The target is a cyclic nucleotide-binding domain-containing protein from Desulfocapsaceae. Its binding site runs along a helix of mixed hydrophobic and charged residues and spreads onto neighbouring loops and strands.

Target sequence: MSWSQENGNRPVPELQQNLEILKEVPFFEGFPPEVMKLLAYLSVRGDYEEGDILFETGDDPGIAFAVVTGELAVYREGNKGEERLRSYNQGEFLGTFSLIGPMPSLFTMKATTTTRLLIVNREQFSKVMDQHKELGPLLRKAILKQLRRWEQANIEELESCCLQKVGVTLL

The starting design is a 69-residue minibinder with two helices joined by a loop: MEKKLKKLKKELKKIVKDIKKLWKKWENSDSDGGFYDELGEILKKALEFNKKYQEYQIEVKKMLEEEKK

Here is the predicted structure of the unmutated complex.
């Protein structure tokens, strides 16, 4: 046996980890293996300490990301200072619509502990899709599925008259 | 107060309806040429919804605080 990935500091083990993480993301369901490998190659890791700000209200983050380890939370400015609205943990993939077009954030996102992300950049994603235009129908299907989830979450909040589940789902 | 919330809720439902119309139009389009234009319209409406929803949440909080008096 030899996993060359186990032989030291080479990027290959991280690249394989990135691929495995991206394969678990429902948004990419059905993407061809070669496209997934390219996305994994172009993805980067981001490391954050407790209290670090990923982006602030009004920023266009231009990224989607998976929480590999740690925890993020979103905040809104309220009358008594910042209000924590929701947290995100390992296994969650966020910011899907930010890959597609400008998406100014309505919230500030911070790491609440030492956190590692796998980051997909909009510019790189767009280049991959431009190189693989045959994936247009698949991408359309993925986006529609995400829009449906967003719509259902927001309609449920609207009908409840309750604000416990604030519509803080990242677009 | 209740009238304002009712109006905001009605506006939110209208935005969702507009998104569904654009969504159906986009789903039925026959080429990738319209893909980004129509998607851009949908995303702009989704952002409009989220912004209006924040406004709605603020008004609901105001109403609940006034009822606690």
């Amino acid at each position: 046996m030899s996993w060359s990935q186990e032989n030291g500091n080479r990027p290959v083990p991280e690249l394989q980890q990135n691929l495995e993480i991206l394969k678990e993301v429902p948004f990419f369901e059905g993407f061809p293996p070669e496209v997934m490998k390219l996305l994994a190659y172009l993805s980067v890791r981001g490391d954050y300490e407790e209290g670090d700000i990923l982006f602030e209200t009004g920023d266009d983050p231009g990224i989607a990301f998976a929480v590999v380890t740690g925890e993020l939370a979103v905040y809104r400015e309220g009358n008594k200072g910042e209000e924590r609205l929701r947290s995100y943990n390992q296994g969650e993939f966020l910011g899907t619509f930010s890959l597609i077009g400008p998406m100014p954030s309505l919230f500030t996102m911070k790491a609440t502990t030492t956190t590692r992300l796998l980051i997909v950049n909009r510019e790189q994603f767009s280049k991959v899709m431009d190189q693989h235009k045959e994936l247009g129908p698949l991408l359309r299907k993925a986006i529609l599925k995400q829009l449906r989830r967003w719509e259902q979450a927001n309609i449920e909040e609207l009908e409840s008259c309750c604000l416990q589940k604030v519509g803080v789902t990242l677009l | 107060m209740e009238k304002k919330l009712k109006k905001l809720k009605k506006e939110l439902k209208k935005i969702v309806k507009d998104i569904k119309k654009l969504w159906k139009k986009w789903e039925n389009s026959d080429s990738d040429g319209g893909f980004y234009d129509e998607l851009g319209e949908i995303l702009k409406k989704a952002l409009e919804f989220n912004k209006k929803y924040q406004e709605y949440q603020i008004e609901v909080k105001k109403m609940l605080e006034e009822e606690k008096k």

All the structures and binding outcomes here are computed, and none has been measured. Each variant makes substitutions in the binder and is compared with the best design so far, which it replaces only if it is predicted to be better.

Following S31M and Y36P, how does the binder compare with the starting design? It is predicted to bind better, and both substitutions are kept. In the binder's loop, Met31 only grazes the target's Arg140, as serine did, while Pro36 gives up the tyrosine's faint contact with target Met129 and Asp130. These contacts do not explain the gain, though proline may help by stiffening the loop.

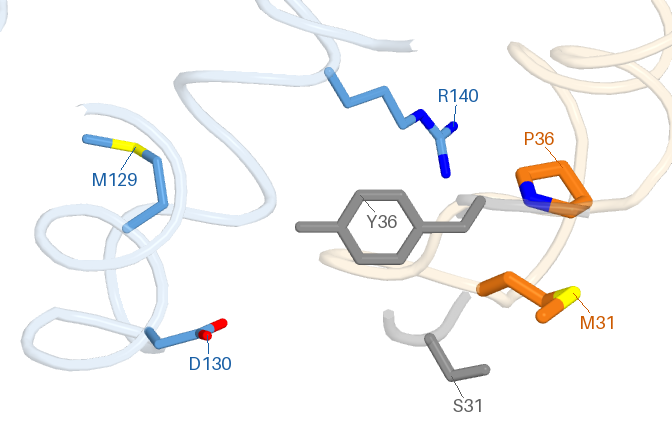
S31M and Y36P, with old side chains in gray, new ones in orange, and target Met129, Asp130 and Arg140 in blue. The close-ups each come from a single predicted structure, whose polar contacts are dashed; a bond that most other predictions lack is treated as absent in the text.

Is the L47Y, Q57H variant worse at binding than the best design so far? No, it is predicted to be better, and the pair carries forward. On the binder's second helix, Tyr47 keeps the leucine's contacts with target Met103 and Pro104 and also reaches Leu106. His57 preserves a hydrogen bond to target Arg76 while trading Val166 for Leu163. Broader coverage of the target's loops may help, but neither substitution is tested alone.

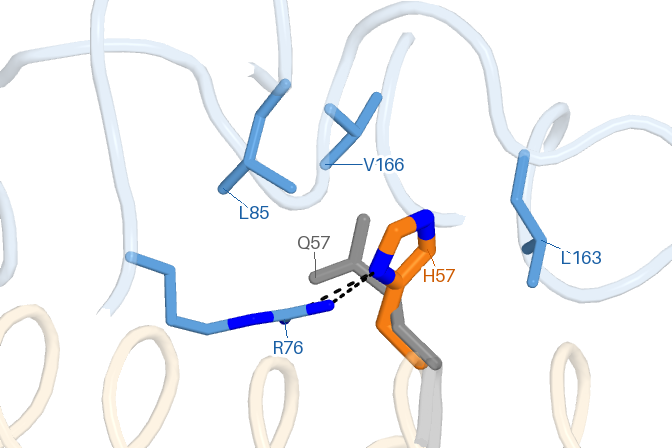
Q57H beside target Arg76, Leu85, Leu163 and Val166.

Is the W26F, A46M variant a gain or a loss for binding? A computed gain, so both stay. On the binder's first helix, Phe26 rests against target Arg140, Ile143 and Leu144 as tryptophan did, though a backbone hydrogen bond to Arg140 goes. On the second helix, Ala46 hardly reached the target, whereas Met46 meets its Phe97, Leu147 and Trp150. The longer, flexible side chain plausibly fills a hydrophobic gap.

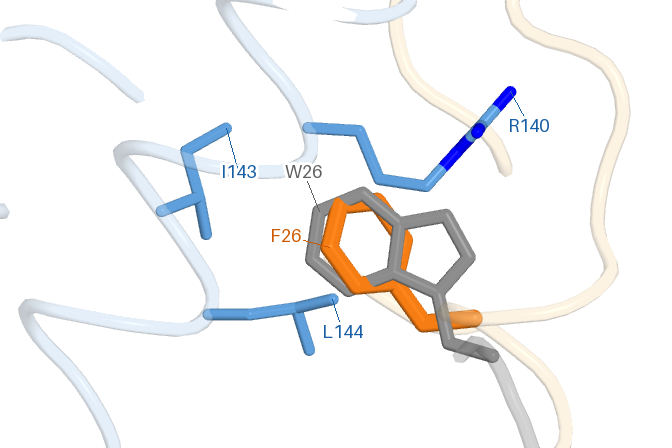
W26F with target Arg140, Ile143 and Leu144.

How does the I42V, F49M variant fare against the target? It fares worse in the model and is set aside. Both second-helix positions keep their target partners: Leu147 for Val42, and Trp150 and Asn154 for Met49. The partners alone therefore do not explain the loss, although a shorter side chain and a missing ring may fit them less closely.

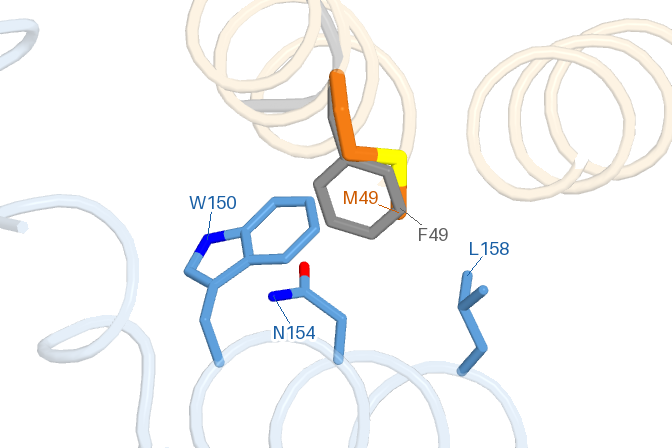
F49M with target Trp150, Asn154 and Leu158.

How would L12I and F26L change the interaction? They are predicted to weaken it greatly. Binder Ile12 still touches target Leu158, but Leu26 holds only the target's Leu144, letting go of Arg140 and Ile143. The binder's Trp23 also slips off Leu144. Losing the broad ring at position 26 looks the likelier cause, though the branched isoleucine could contribute.

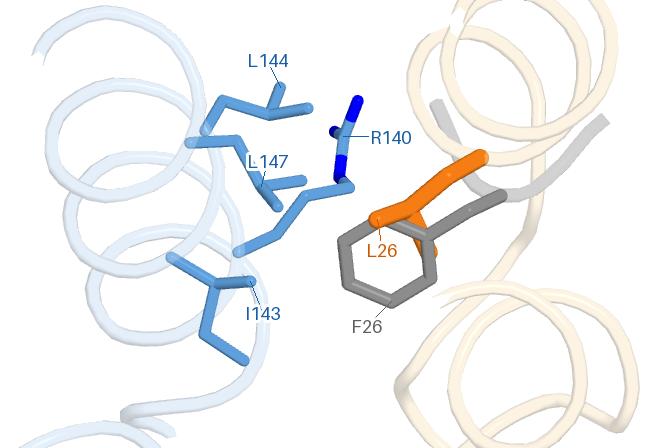
F26L with target Arg140, Ile143, Leu144 and Leu147.

Is the F26Y, E27L variant predicted to improve on the best design so far? No, it is a step backward. Binder Tyr26 retains the phenylalanine's contacts, Leu27 stays against target Leu144, and both gain backbone hydrogen bonds to target Arg140. The contacts offer no clear reason. Partly burying a hydroxyl, or removing an acid near the target's arginines, might carry a cost.

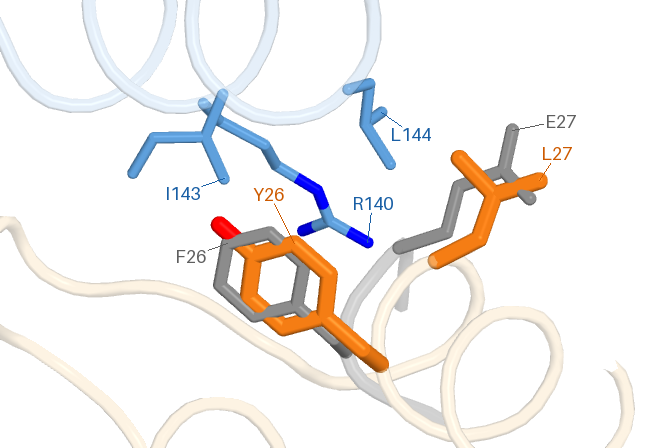
F26Y and E27L beside target Arg140, Ile143 and Leu144.

Following F26V and E27M, how does the binder compare with the best design so far? It is expected to bind worse. Its Val26 merely brushes target Arg140 and misses Ile143 and Leu144. Its Met27 gains a backbone hydrogen bond to Arg140 but leaves Leu144, and its Met31 loses target Leu139. Valine is probably too short to cover this patch, and it also tends to be a poor helix former.

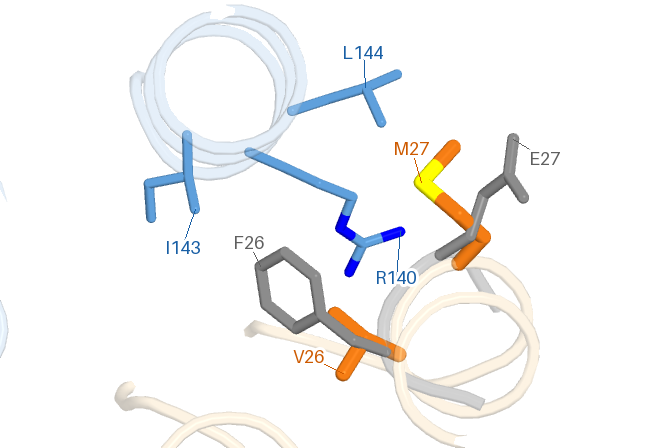
F26V and E27M beside target Arg140, Ile143 and Leu144.

Is the F49L variant worse at binding the target? Yes, the prediction is worse. Binder Phe49 lies against both Trp150 and Asn154 of the target, while leucine reaches only Trp150. A hydrogen bond from binder Tyr53 to target Glu157 also disappears. This lone substitution suggests that hydrophobicity is not enough here, and that the reach of a flat ring matters.

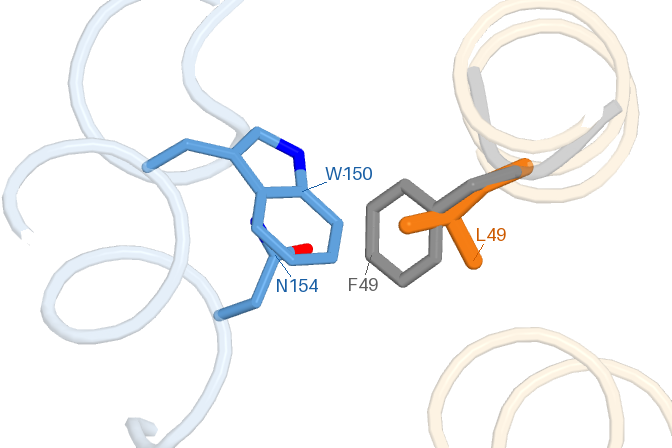
F49L with target Trp150 and Asn154.

Is W23E a gain or a loss for binding? A predicted gain, and it joins the design. On the binder's first helix, Glu23 keeps the tryptophan's contacts with target Leu144, Leu147 and Arg148 and adds a salt bridge to Arg148. That pairing appears to outweigh two costs: the new acid sits near target Glu151, and binder Lys20 loses its salt bridge to that residue.

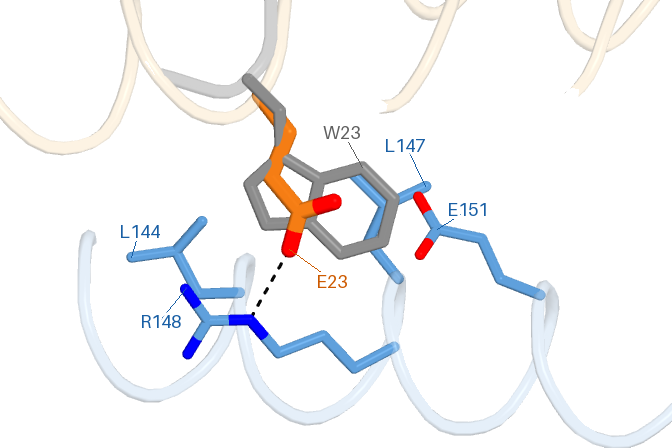
W23E among target Leu144, Leu147, Arg148 and Glu151.

How does the F26L, Q54Y variant fare against the best design so far? It is computed to fare worse. Binder Tyr54 keeps a hydrogen bond to target Arg76 and adds packing against Arg76 and Leu85, but the binder's His57 and Ile58 lose their hold on that arginine. Meanwhile, Leu26 again gives up target Arg140 and Ile143. Either substitution could be responsible.

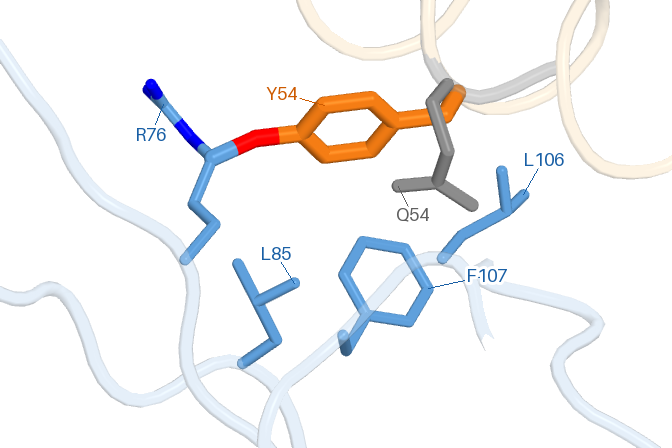
Q54Y with target Arg76, Leu85, Leu106 and Phe107.

How would I42W and L43W change the interaction? In the model they weaken it sharply. Binder Trp42 reaches beyond target Leu147 to Phe97, Trp150 and Leu171, while Trp43 leaves the target's Phe97, Ile100 and Gly101 and lies on Met103 and Pro104. The binder's Glu23 and Phe35 lose target Leu144 and Leu139, respectively. Adjacent bulky rings may crowd the interface and disturb its fit elsewhere.

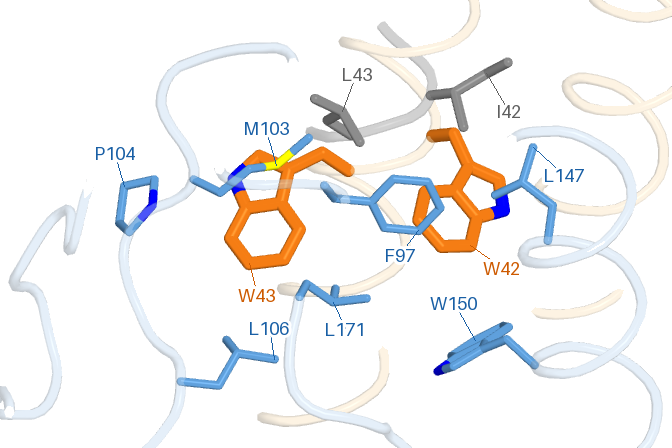
I42W and L43W with target residues including Phe97, Met103, Pro104, Leu147 and Trp150.

Is E23F predicted to be an improvement? No, it is a setback. Binder Phe23 touches target Leu147 and Glu151, but loses Leu144 and the salt bridge to Arg148. Glutamate has now outperformed both tryptophan and phenylalanine, which suggests that matching the arginine's charge is worth more here than an aromatic surface.

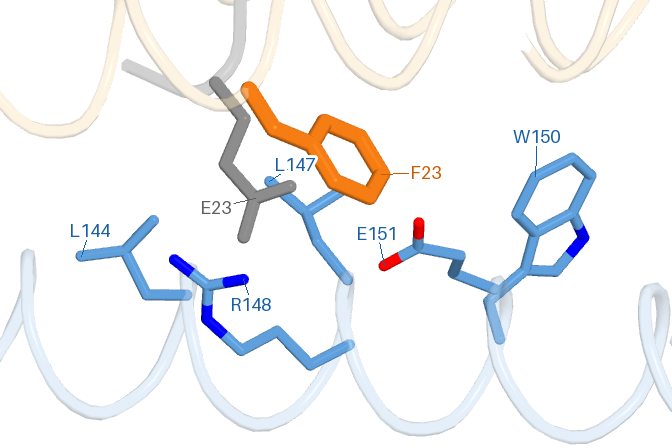
E23F among target Leu144, Leu147, Arg148, Trp150 and Glu151.

Following F49Y, how does the binder compare with the best design so far? Its predicted binding is comparable, so Phe49 stays. Tyrosine keeps a ring against target Trp150 and Asn154 and adds a hydrogen bond to Asn154, but loses contact with Leu158. The trade seems even, consistent with the ring being the useful feature.

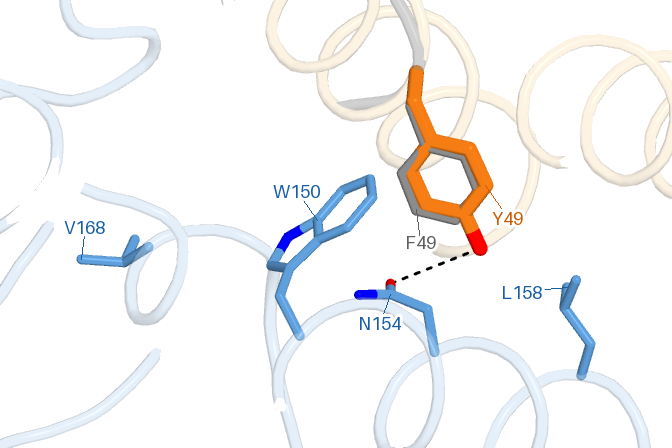
F49Y with target Trp150, Asn154, Leu158 and Val168.

Is the F49S, N50L variant worse at binding? Yes, according to the prediction. The binder's small Ser49 retains target Trp150 but loses Asn154 and Leu158. Its Leu50 skims several target residues, including Leu106 and Leu170, without settling against any, so it apparently offers little to make up for the missing ring.

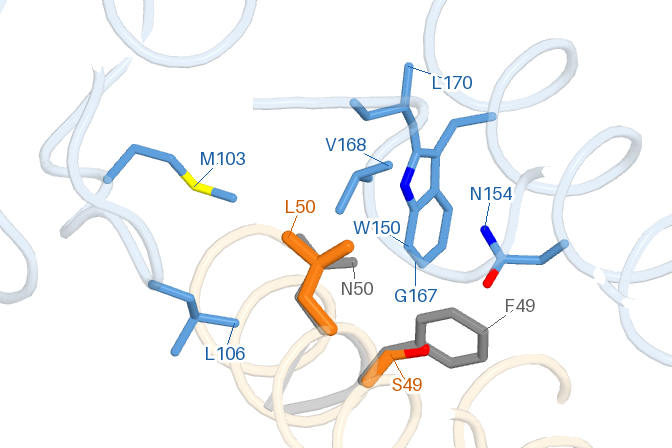
F49S and N50L with target residues including Leu106, Trp150, Asn154 and Leu170.

Is the K9Q, L39M variant a gain or a loss? The model makes it a wash, and neither substitution is kept. On the binder's first helix, Gln9 preserves the hydrogen bond to the backbone of target Leu158 but loses the lysine's packing there. On the second, Met39 meets target Ile100 and Ile143 just as leucine did. Both replacements seem to do much the same job as the originals.

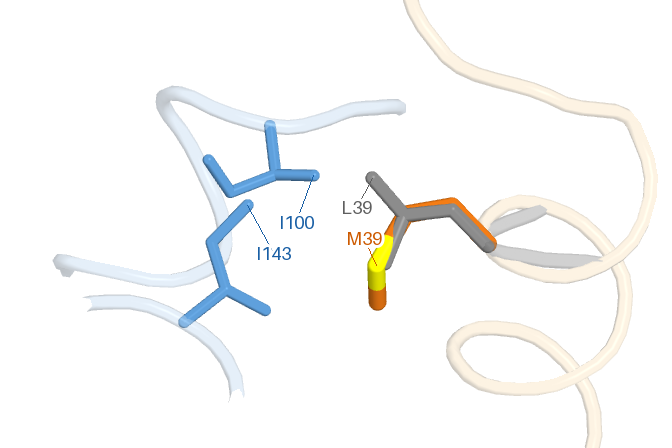
L39M with target Ile100 and Ile143.

How does the V16W, E23T variant fare against the target? Its modelled binding is worse. On the binder's first helix, Trp16 adds target Trp150 and Glu151 to the valine's contact with Ile155. Binder Thr23, however, scarcely reaches the target and has no salt bridge to its Arg148. That loss fits the other results at position 23, though crowding by tryptophan remains possible, since binder Lys20 and Tyr56 also lose contacts.

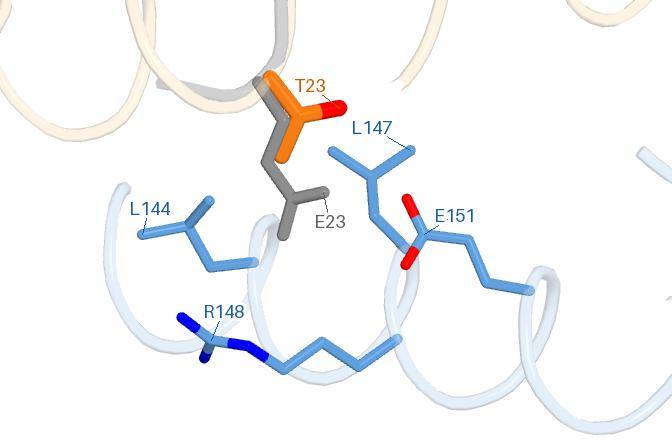
E23T among target Leu144, Leu147, Arg148 and Glu151.

How would E23M and H57Q change the interaction? They are expected to weaken it. Binder Met23 lies against target Leu147 and Arg148 but cannot form a salt bridge. Gln57 exchanges a hydrogen bond to target Arg76 for one to the backbone of Leu163, and touches Leu163 and Val166. Binder Lys20 regains its salt bridge to target Glu151, while Lys61 loses its own to target Glu83. The missing acid at position 23 is again a likely contributor.

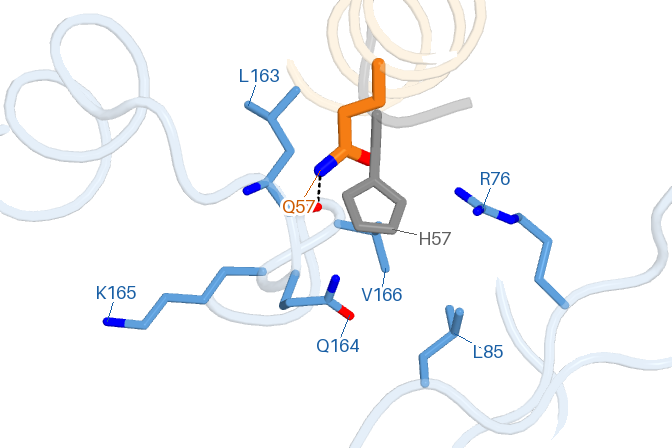
H57Q with target residues including Arg76, Leu163 and Val166.

Is the V16L, N50E variant predicted to improve on the best design so far? Yes, and both substitutions are adopted. Binder Leu16 extends from target Ile155 to Trp150 and Asn154. Where binder Asn50 made only glancing contact, Glu50 nestles against target Leu106, Phe107, Thr169 and Leu170, hydrogen bonding to the backbones of the latter pair and to the Thr169 side chain. A carboxylate suits such backbone amides and hydroxyls, although the credit cannot be divided between the substitutions.

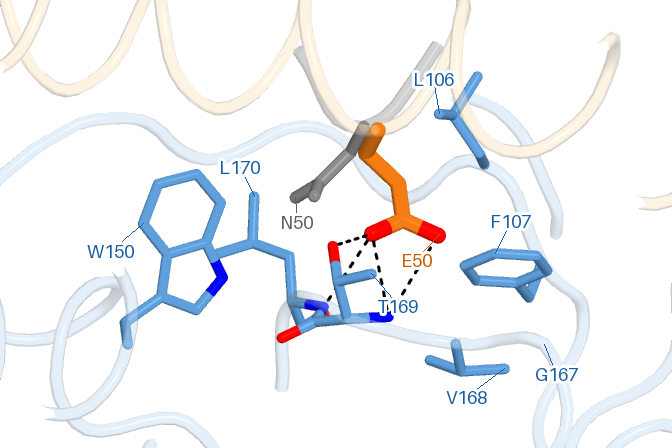
N50E with target residues including Leu106, Phe107, Thr169 and Leu170.

That variant is the best design overall. It carries V16L, W23E, W26F, S31M, Y36P, A46M, L47Y, N50E and Q57H, and is predicted to bind far better than the start, with a confidently modelled interface.

Final sequence: MEKKLKKLKKELKKILKDIKKLEKKFENSDMDGGFPDELGEILKKMYEFEKKYQEYHIEVKKMLEEEKK

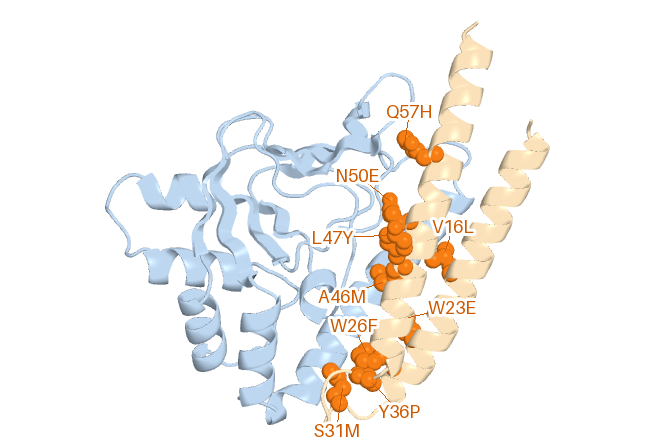
The final complex, with the target in pale blue, the binder in pale orange, and side chains that differ from the start as orange spheres.

Along the target's helix, the predictions favor hydrophobic side chains of well-matched size. These include phenylalanine at binder position 26 against target Arg140, Ile143 and Leu144, and phenylalanine or tyrosine at 49 against target Trp150 and Asn154. Medium-sized residues fill in around them: leucine at 16 and 43, leucine or methionine at 39, isoleucine at 42 and methionine at 46.

They also favor polar groups with specific partners: glutamate at binder position 23 for target Arg148, glutamate at 50 for target Thr169 and Leu170, and glutamine at 54 and histidine at 57 for target Arg76. The evidence is firmest at positions 23 and 49, where substitutions are tested singly. The changes to avoid, on these predictions, are shrinking the rings at 26 or 49, removing the charge at 23, and placing tryptophans at both 42 and 43.